# Design review of a nanobody against a Nonomuraea DUF5655 protein

The starting design was a 123-residue nanobody that sat against its target, a DUF5655 domain-containing protein from Nonomuraea, using its CDR2 and CDR3 loops and part of its framework. Nothing here was measured: all structures and binding effects were computed predictions.

Target sequence: MDSWTVERHLDGKSAEVVGLYHRFIELAEGCGPFGYAVSKSAIVLKGTRRGFAGVVPGATGLKGFFDLRREVSDRRISRCDPYTKRLFVAQWSVSSAGDLDDEFAGWLREAYAVGQGAHLQGPPLR

Starting nanobody: QVQLQESGGGLVQAGGSLRLSCAASGQTFSDYSMGWFRQAPGKEREFVALIPSWFYIEYYADSVQGRFTISRDNAETTVYLQMNSLKPEDTAVYYCAAATKKGRLLEDKYAYWGQGTQVTVSS

In silico complex, binder last:
Amino acid sequence: MDSWTVERHLDGKSAEVVGLYHRFIELAEGCGPFGYAVSKSAIVLKGTRRGFAGVVPGATGLKGFFDLRREVSDRRISRCDPYTKRLFVAQWSVSSAGDLDDEFAGWLREAYAVGQGAHLQGPPLR
Amino acid sequence: QVQLQESGGGLVQAGGSLRLSCAASGQTFSDYSMGWFRQAPGKEREFVALIPSWFYIEYYADSVQGRFTISRDNAETTVYLQMNSLKPEDTAVYYCAAATKKGRLLEDKYAYWGQGTQVTVSS
């Protein structure tokens, strides 16, 4: 079978990476309810209107993205590009529990709001 | 330099499916982020779907997420758009576009564009 699951993404990953993934999910759960859309590419978290975040467990940490209403800059953000008239995509990586701090959690809350449709309120970004 | 040619457009009933193809010619296809855009009569061109060159995770406009799937085949130098559960609102000319690795992903930063293919969804 070629279906992808969270368990398949975590298979073979270190205890540290599995722990980091679960900490990320705990932060997401703190925002409110969400669903999953799991593919070969990523574990995507979905709100009521759209996917808002993705996470990819790797050998030494997590990589992923957030859909955000603004540009962000940080050592953990490798790129942040506008890709629609209403959304930026921020591509991030983390390698330790310390990287999942209050600022990271803030971005995740902003992304969750996008998953619920917040970006559809008001005018486009430009 | 890359040249893009779309194909696969046509007339389809609502609820139906179409698969668009975008054949690329030129060097270094795998270095380009590939996108699909569409333009309905009297409307601005709008983003549909994107697959970046550096992070092969797909992104979609709100209006098509869950119904459309973008994919690429670097060996065939082709990008595809699978369109399922089509609605009359999906009627438009569909354009394939490419951005370089340094290029931003927003529409005005795509350097190469195809000529477009018409998709018409009848009710």

Numbering runs sequentially along each chain, without an antibody scheme.

In CDR2, the binder's W54, F55, I57 and Y59 lay across target strand residues including G64, F65, R79, V89 and Q91. In CDR3, R104 formed a salt bridge with target D81, while L105 and L106 covered the target from D81 to T84. From the framework, F47 rested on target Y83 and T84, and E44 and D62 formed salt bridges with target K85 and R50, respectively.

## 1. Positions 56, 59, 102 and 110

Introducing Y to F at position 56, Y to M at position 59, K to R at position 102 and Y to F at position 110 was predicted to raise binding over the starting design.

Y56 had only grazed target S41, whereas F56, lacking the hydroxyl, settled against target V56, K63, G64 and F65. M59 kept the tyrosine's packing on target Y83 and V89 but lost F65 and a hydrogen bond to Q91. The binder's I57 left target A42, and positions 102 and 110 made no lasting contact before or after. Better nonpolar packing in CDR2 may explain the gain, though no mutation was isolated. All four were carried forward as the running best.

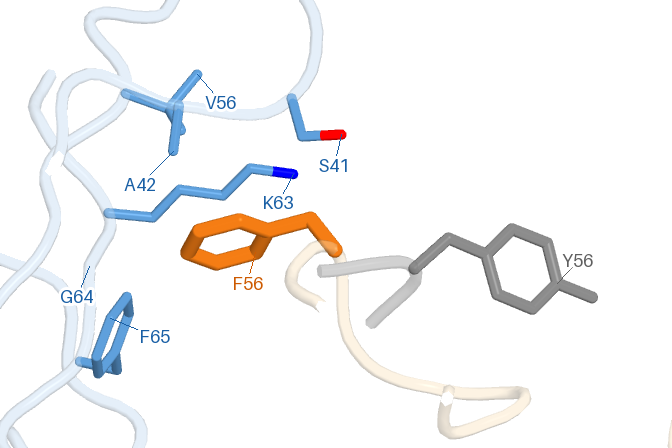
Y to F at position 56, with the old side chain gray, the new one orange, and target residues including V56, K63, G64 and F65 blue. Dashes in these pictures mark polar contacts in a single prediction; the text goes by what most predictions agree on, which may be fewer bonds.

## 2. Positions 56, 57, 59 and 104

Under F to Y at position 56, I to P at position 57, M to Y at position 59 and R to G at position 104, predicted binding was severely impaired.

The three CDR2 residues had covered a patch including target F65, Y83 and V89, and R104 had paired with target D81. The mutant could not be placed reliably. Glycine removed a charge and proline restricted the backbone, but their effects could not be separated from those of the restored tyrosines. The running best stood.

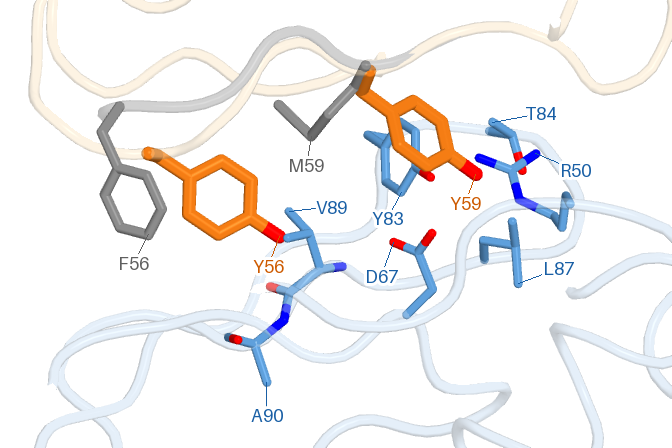
F to Y at position 56 and M to Y at position 59, with target R50, D67, Y83 and V89.

## 3. Positions 54, 55, 56 and 106

Combining W to Y at position 54, F to L at positions 55 and 56, and L to I at position 106 was expected to weaken binding greatly.

The three aromatics had spread over the target's strands, including F65, R79 and Q91, while L106 lay on target P82 and Y83. No dependable pose emerged, perhaps because smaller side chains covered this surface poorly. None of the mutations was kept.

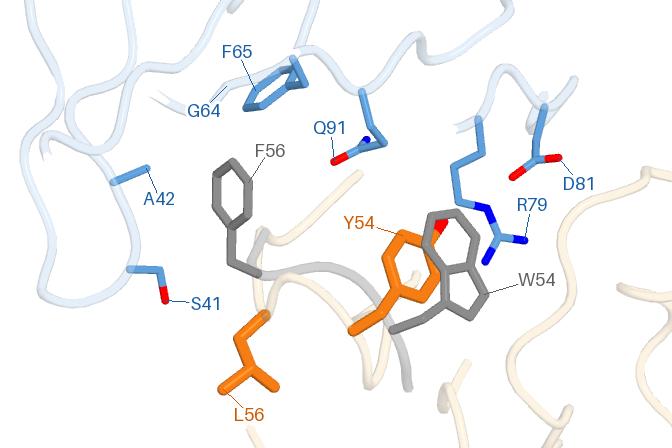
F to L at position 56 and W to Y at position 54, with target G64, F65, R79 and Q91.

## 4. Positions 50, 55, 102 and 105

Against the target, L to T at position 50, F to D at position 55, R to Q at position 102 and L to I at position 105 made for a far worse predicted binder.

L50 had only brushed target Y83, and R102 had no stable partner. F55 had pressed against target F65, V89 and Q91, and L105 against target D81 and Y83. Burying aspartate on a largely nonpolar patch could be costly, but the mutant's placement was too uncertain to confirm this. It was dropped.

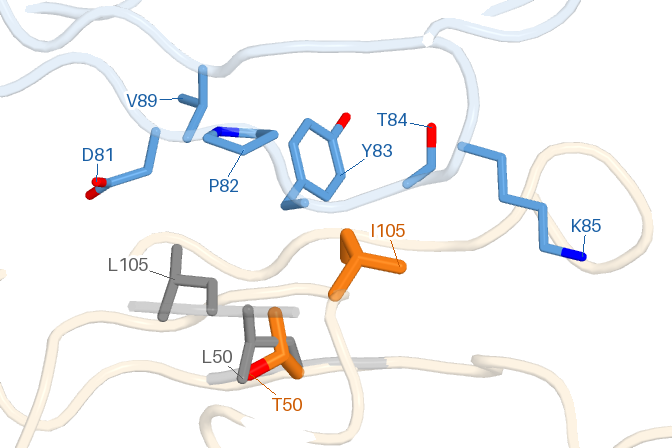
L to I at position 105 and L to T at position 50, with target D81, P82, Y83 and T84.

## 5. Position 105

Introduced alone, L to I at position 105 was a major setback for predicted binding.

Leucine had rested on target D81 and Y83; with isoleucine, no convincing complex formed. The two are equal in size, but isoleucine branches nearer the backbone, suggesting that shape mattered here. This mutation could have sufficed to sink the previous mutant. Leucine stayed.

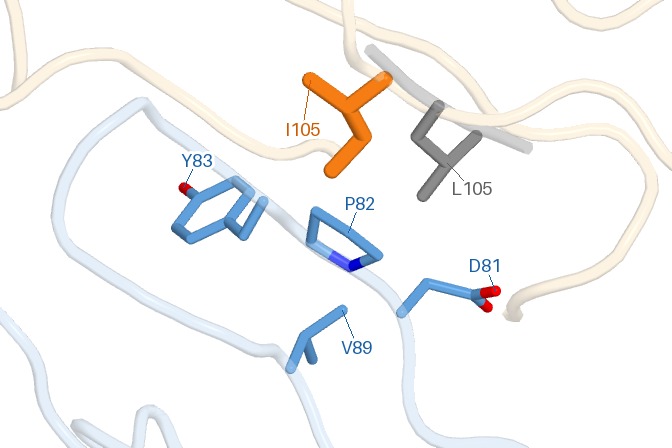
L to I at position 105, with target D81, P82, Y83 and V89.

## 6. Position 54

With W to Q at position 54 in place, the modelled binder appeared to fall far short of the running best.

Tryptophan had leaned on target R79 and Q91, and the mutant had no well-defined pose. Glutamine can hydrogen-bond but lacks the broad ring face that this site probably needed. Tryptophan was retained.

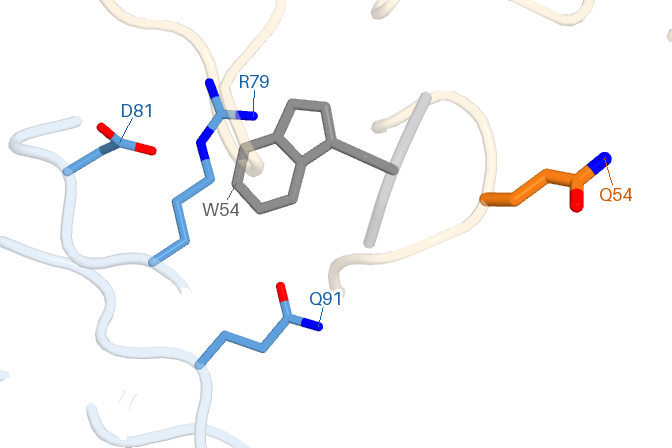
W to Q at position 54, with target R79, D81 and Q91.

## 7. Position 52

Introducing P to M at position 52 was predicted to raise binding.

Proline had made no consistent contact, whereas methionine reached target Q91. Its CDR2 neighbours also changed partners: W54 exchanged target R79 for K63 and G64, and F55 gained target K63 while losing F65 and Q91. The benefit may have come from the new contact, from freeing the backbone of proline's ring, or both. This mutant became the running best.

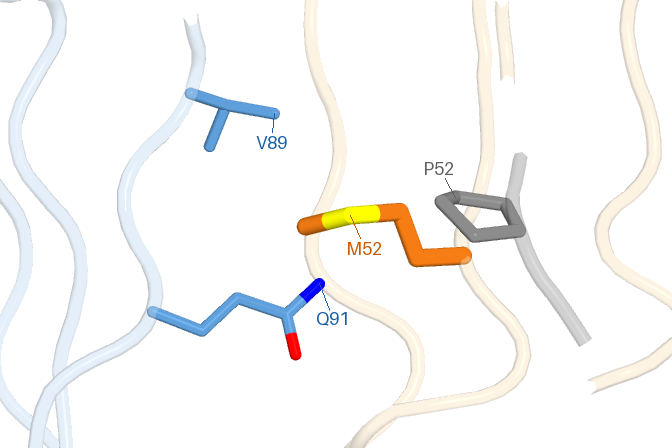
P to M at position 52, with target V89 and Q91.

## 8. Positions 56, 57, 105 and 106

Under F to L at position 56, I to K at position 57, L to H at position 105 and L to V at position 106, computed binding was sharply impaired.

By now F56 bonded to target S41 through its backbone. I57 lay on target F65, L105 on target D81, and L106 on target P82, Y83 and R126. The mutant gave no trustworthy pose and was discarded. Lysine's charge at a nonpolar contact was one possible cause among several.

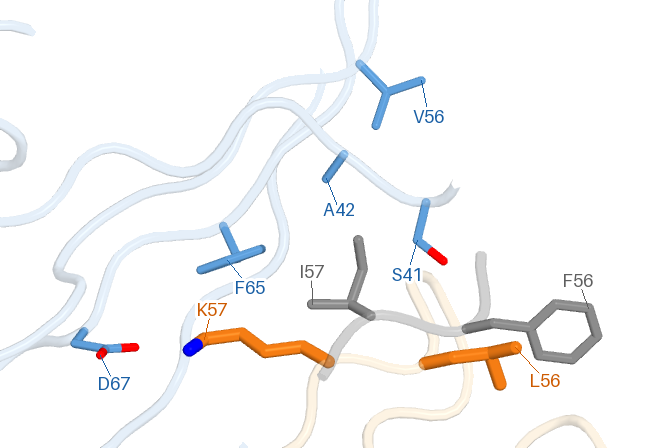
I to K at position 57 and F to L at position 56, with target S41, A42, V56 and F65.

## 9. Position 57

I to P at position 57 was expected to weaken binding substantially.

Isoleucine had supplied a hydrophobic partner for target F65, and the proline mutant could not be positioned with confidence. Proline may have disrupted both that packing and the local backbone, which could also account for mutant 2. Isoleucine remained.

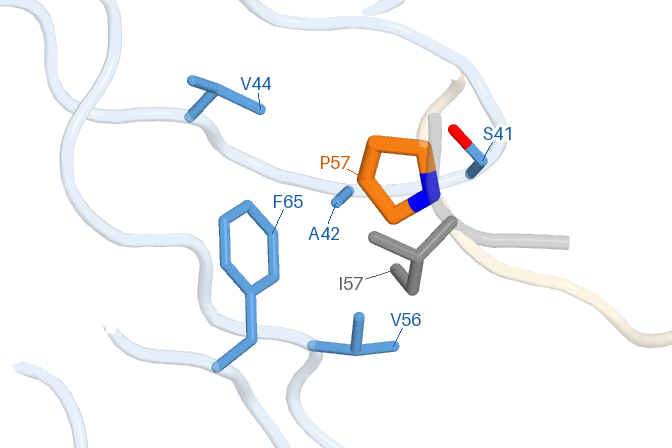
I to P at position 57, with target A42, V44, V56 and F65.

## 10. Position 99

Against the target, A to V at position 99 made for a better predicted binder.

Neither residue at this CDR3 position touched the target consistently, so the contacts did not explain the gain. Valine may have steadied the loop from within. It was carried forward into the running best.

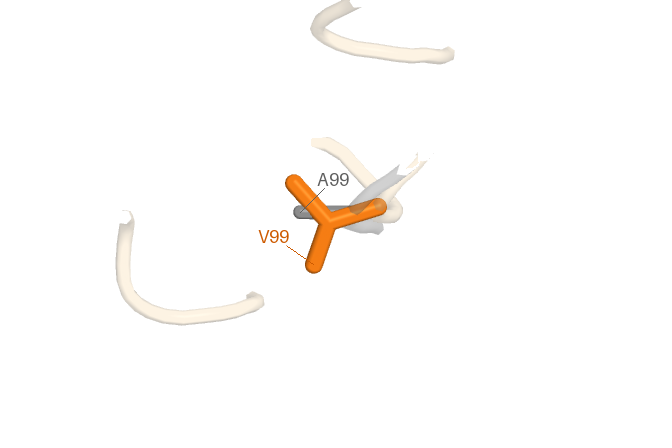
A to V at position 99, with no target residue close enough to be drawn.

## 11. Position 105

Introduced into this binder, L to R at position 105 was a large setback for predicted binding.

Leucine had sat against target D81, so arginine might have offered a salt bridge, yet no reliable pose resulted. Together with the isoleucine result, this suggested that leucine's fit mattered more than complementary charge. The running best was unchanged.

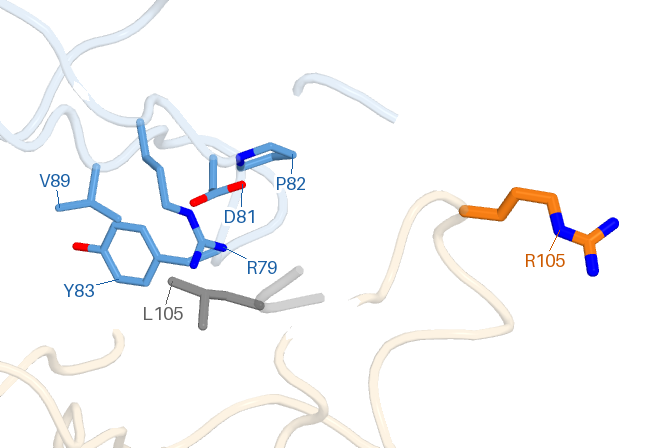
L to R at position 105, with target R79, D81, P82 and Y83.

## 12. Position 54

With W to I at position 54 in place, the modelled binder appeared to underperform the running best by a wide margin.

Tryptophan had spanned target K63, G64 and Q91, while isoleucine held none of them. The binder's M59 also lost target F65 and its D62 lost target L120, although its Q65 gained a hydrogen bond to target R50. Since polar and aliphatic replacements both fared poorly, the large flat ring seemed important, and it was kept.

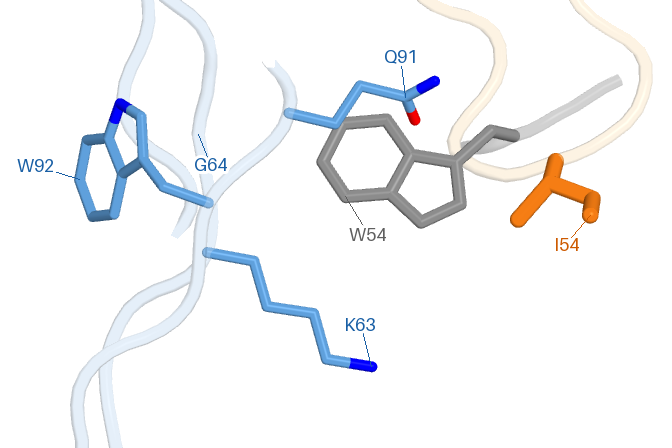
W to I at position 54, with target K63, G64, Q91 and W92.

## 13. Position 56

Introducing F to Y at position 56 was predicted to leave binding essentially intact.

Both residues hydrogen-bonded to target S41 through their backbone, which plausibly made the hydroxyl unimportant. Phenylalanine had packed differently in mutant 1, so its contribution there remained open. The running best kept F56.

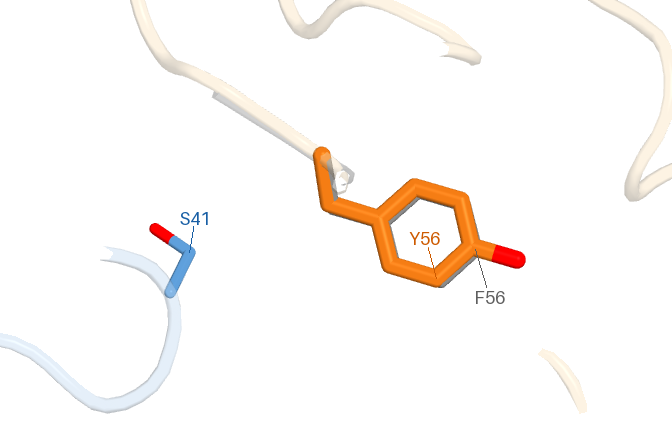
F to Y at position 56, with target S41.

## 14. Position 59

Under M to Y at position 59, computed binding was heavily impaired.

Methionine had nestled among target F65, Y83 and V89; with tyrosine, the binding arrangement became uncertain. Tyrosine had occupied this same patch in the starting design, so the preference probably depended on the surrounding mutations, with flexible methionine better suited to the altered interface. M59 stayed.

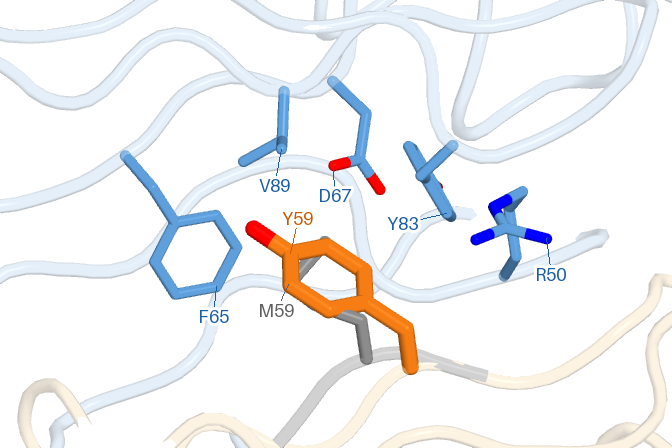
M to Y at position 59, with target F65, D67, Y83 and V89.

## 15. Position 103

G to Y at position 103 was expected to weaken binding severely.

Both residues made a backbone hydrogen bond to target R79, leaving the loss unexplained by contacts. Glycine may have allowed a CDR3 conformation that was strained with tyrosine. The mutation was not adopted.

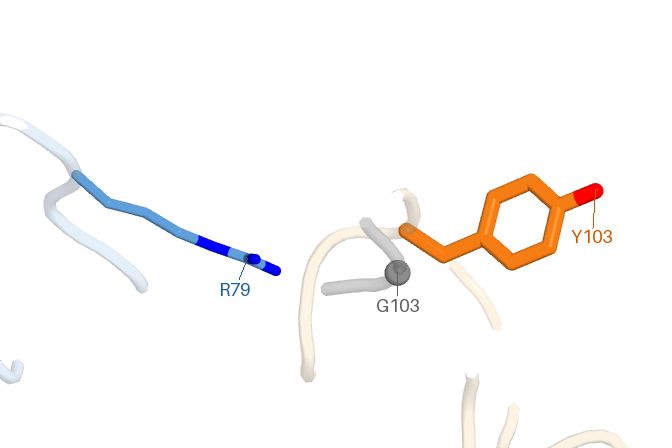
G to Y at position 103, with target R79.

## 16. Positions 54, 55, 103 and 105

Against the target, W to L at position 54, F to D at position 55, G to Y at position 103 and L to M at position 105 made for a much worse predicted binder.

W54 and F55 had together covered target V56, K63, G64 and Q91, while G103 and L105 had engaged target R79 and D81. No credible pose remained. Tyrosine at 103 had already been damaging alone, and losing two aromatic rings probably added to the cost. The mutant was set aside.

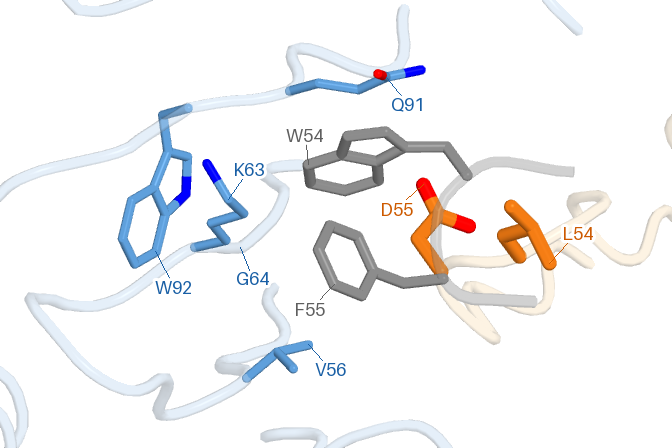
W to L at position 54 and F to D at position 55, with target V56, K63, G64 and Q91.

## The final design and what this target wants

The best design overall was mutant 10, predicted to bind far better than the start. It carried P to M at position 52, Y to F at positions 56 and 110, Y to M at position 59, A to V at position 99 and K to R at position 102.

Final nanobody: QVQLQESGGGLVQAGGSLRLSCAASGQTFSDYSMGWFRQAPGKEREFVALIMSWFFIEMYADSVQGRFTISRDNAETTVYLQMNSLKPEDTAVYYCAAVTKRGRLLEDKFAYWGQGTQVTVSS

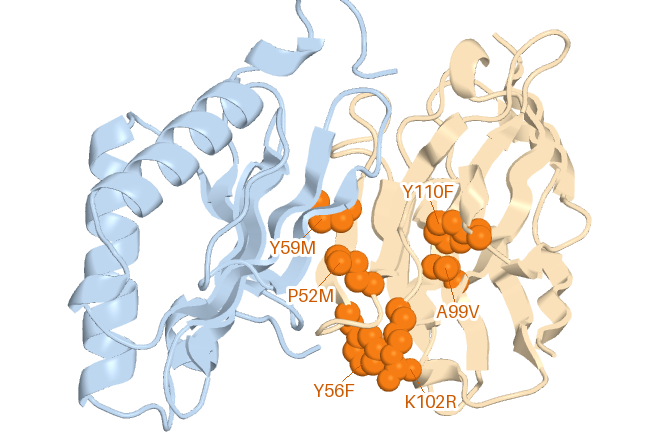
The whole final complex, with the target pale blue, the binder pale orange and side chains that differ from the start as orange spheres.

The predictions favored a hydrophobic CDR2 over the target's strands: tryptophan at 54 against target K63, G64 and Q91, isoleucine at 57 against target F65, and flexible methionines at 52 and 59, the latter among target F65, Y83 and V89. The binder's F55 covered target V56 and K63 but was never changed alone, while position 56 accepted phenylalanine or tyrosine.

In CDR3, they favored valine at 99, glycine at 103 beside target R79, and leucine at 105 against target D81. L106 lay on target P82 and Y83, though its role was not isolated. The framework's E44, F47 and D62 retained their contacts with target K85, Y83 and R50, respectively, and were never mutated.

On these predictions, the changes to avoid were smaller side chains at 54, proline at 57, a return to tyrosine at 59, tyrosine at 103, and replacing leucine at 105, even with something as similar as isoleucine.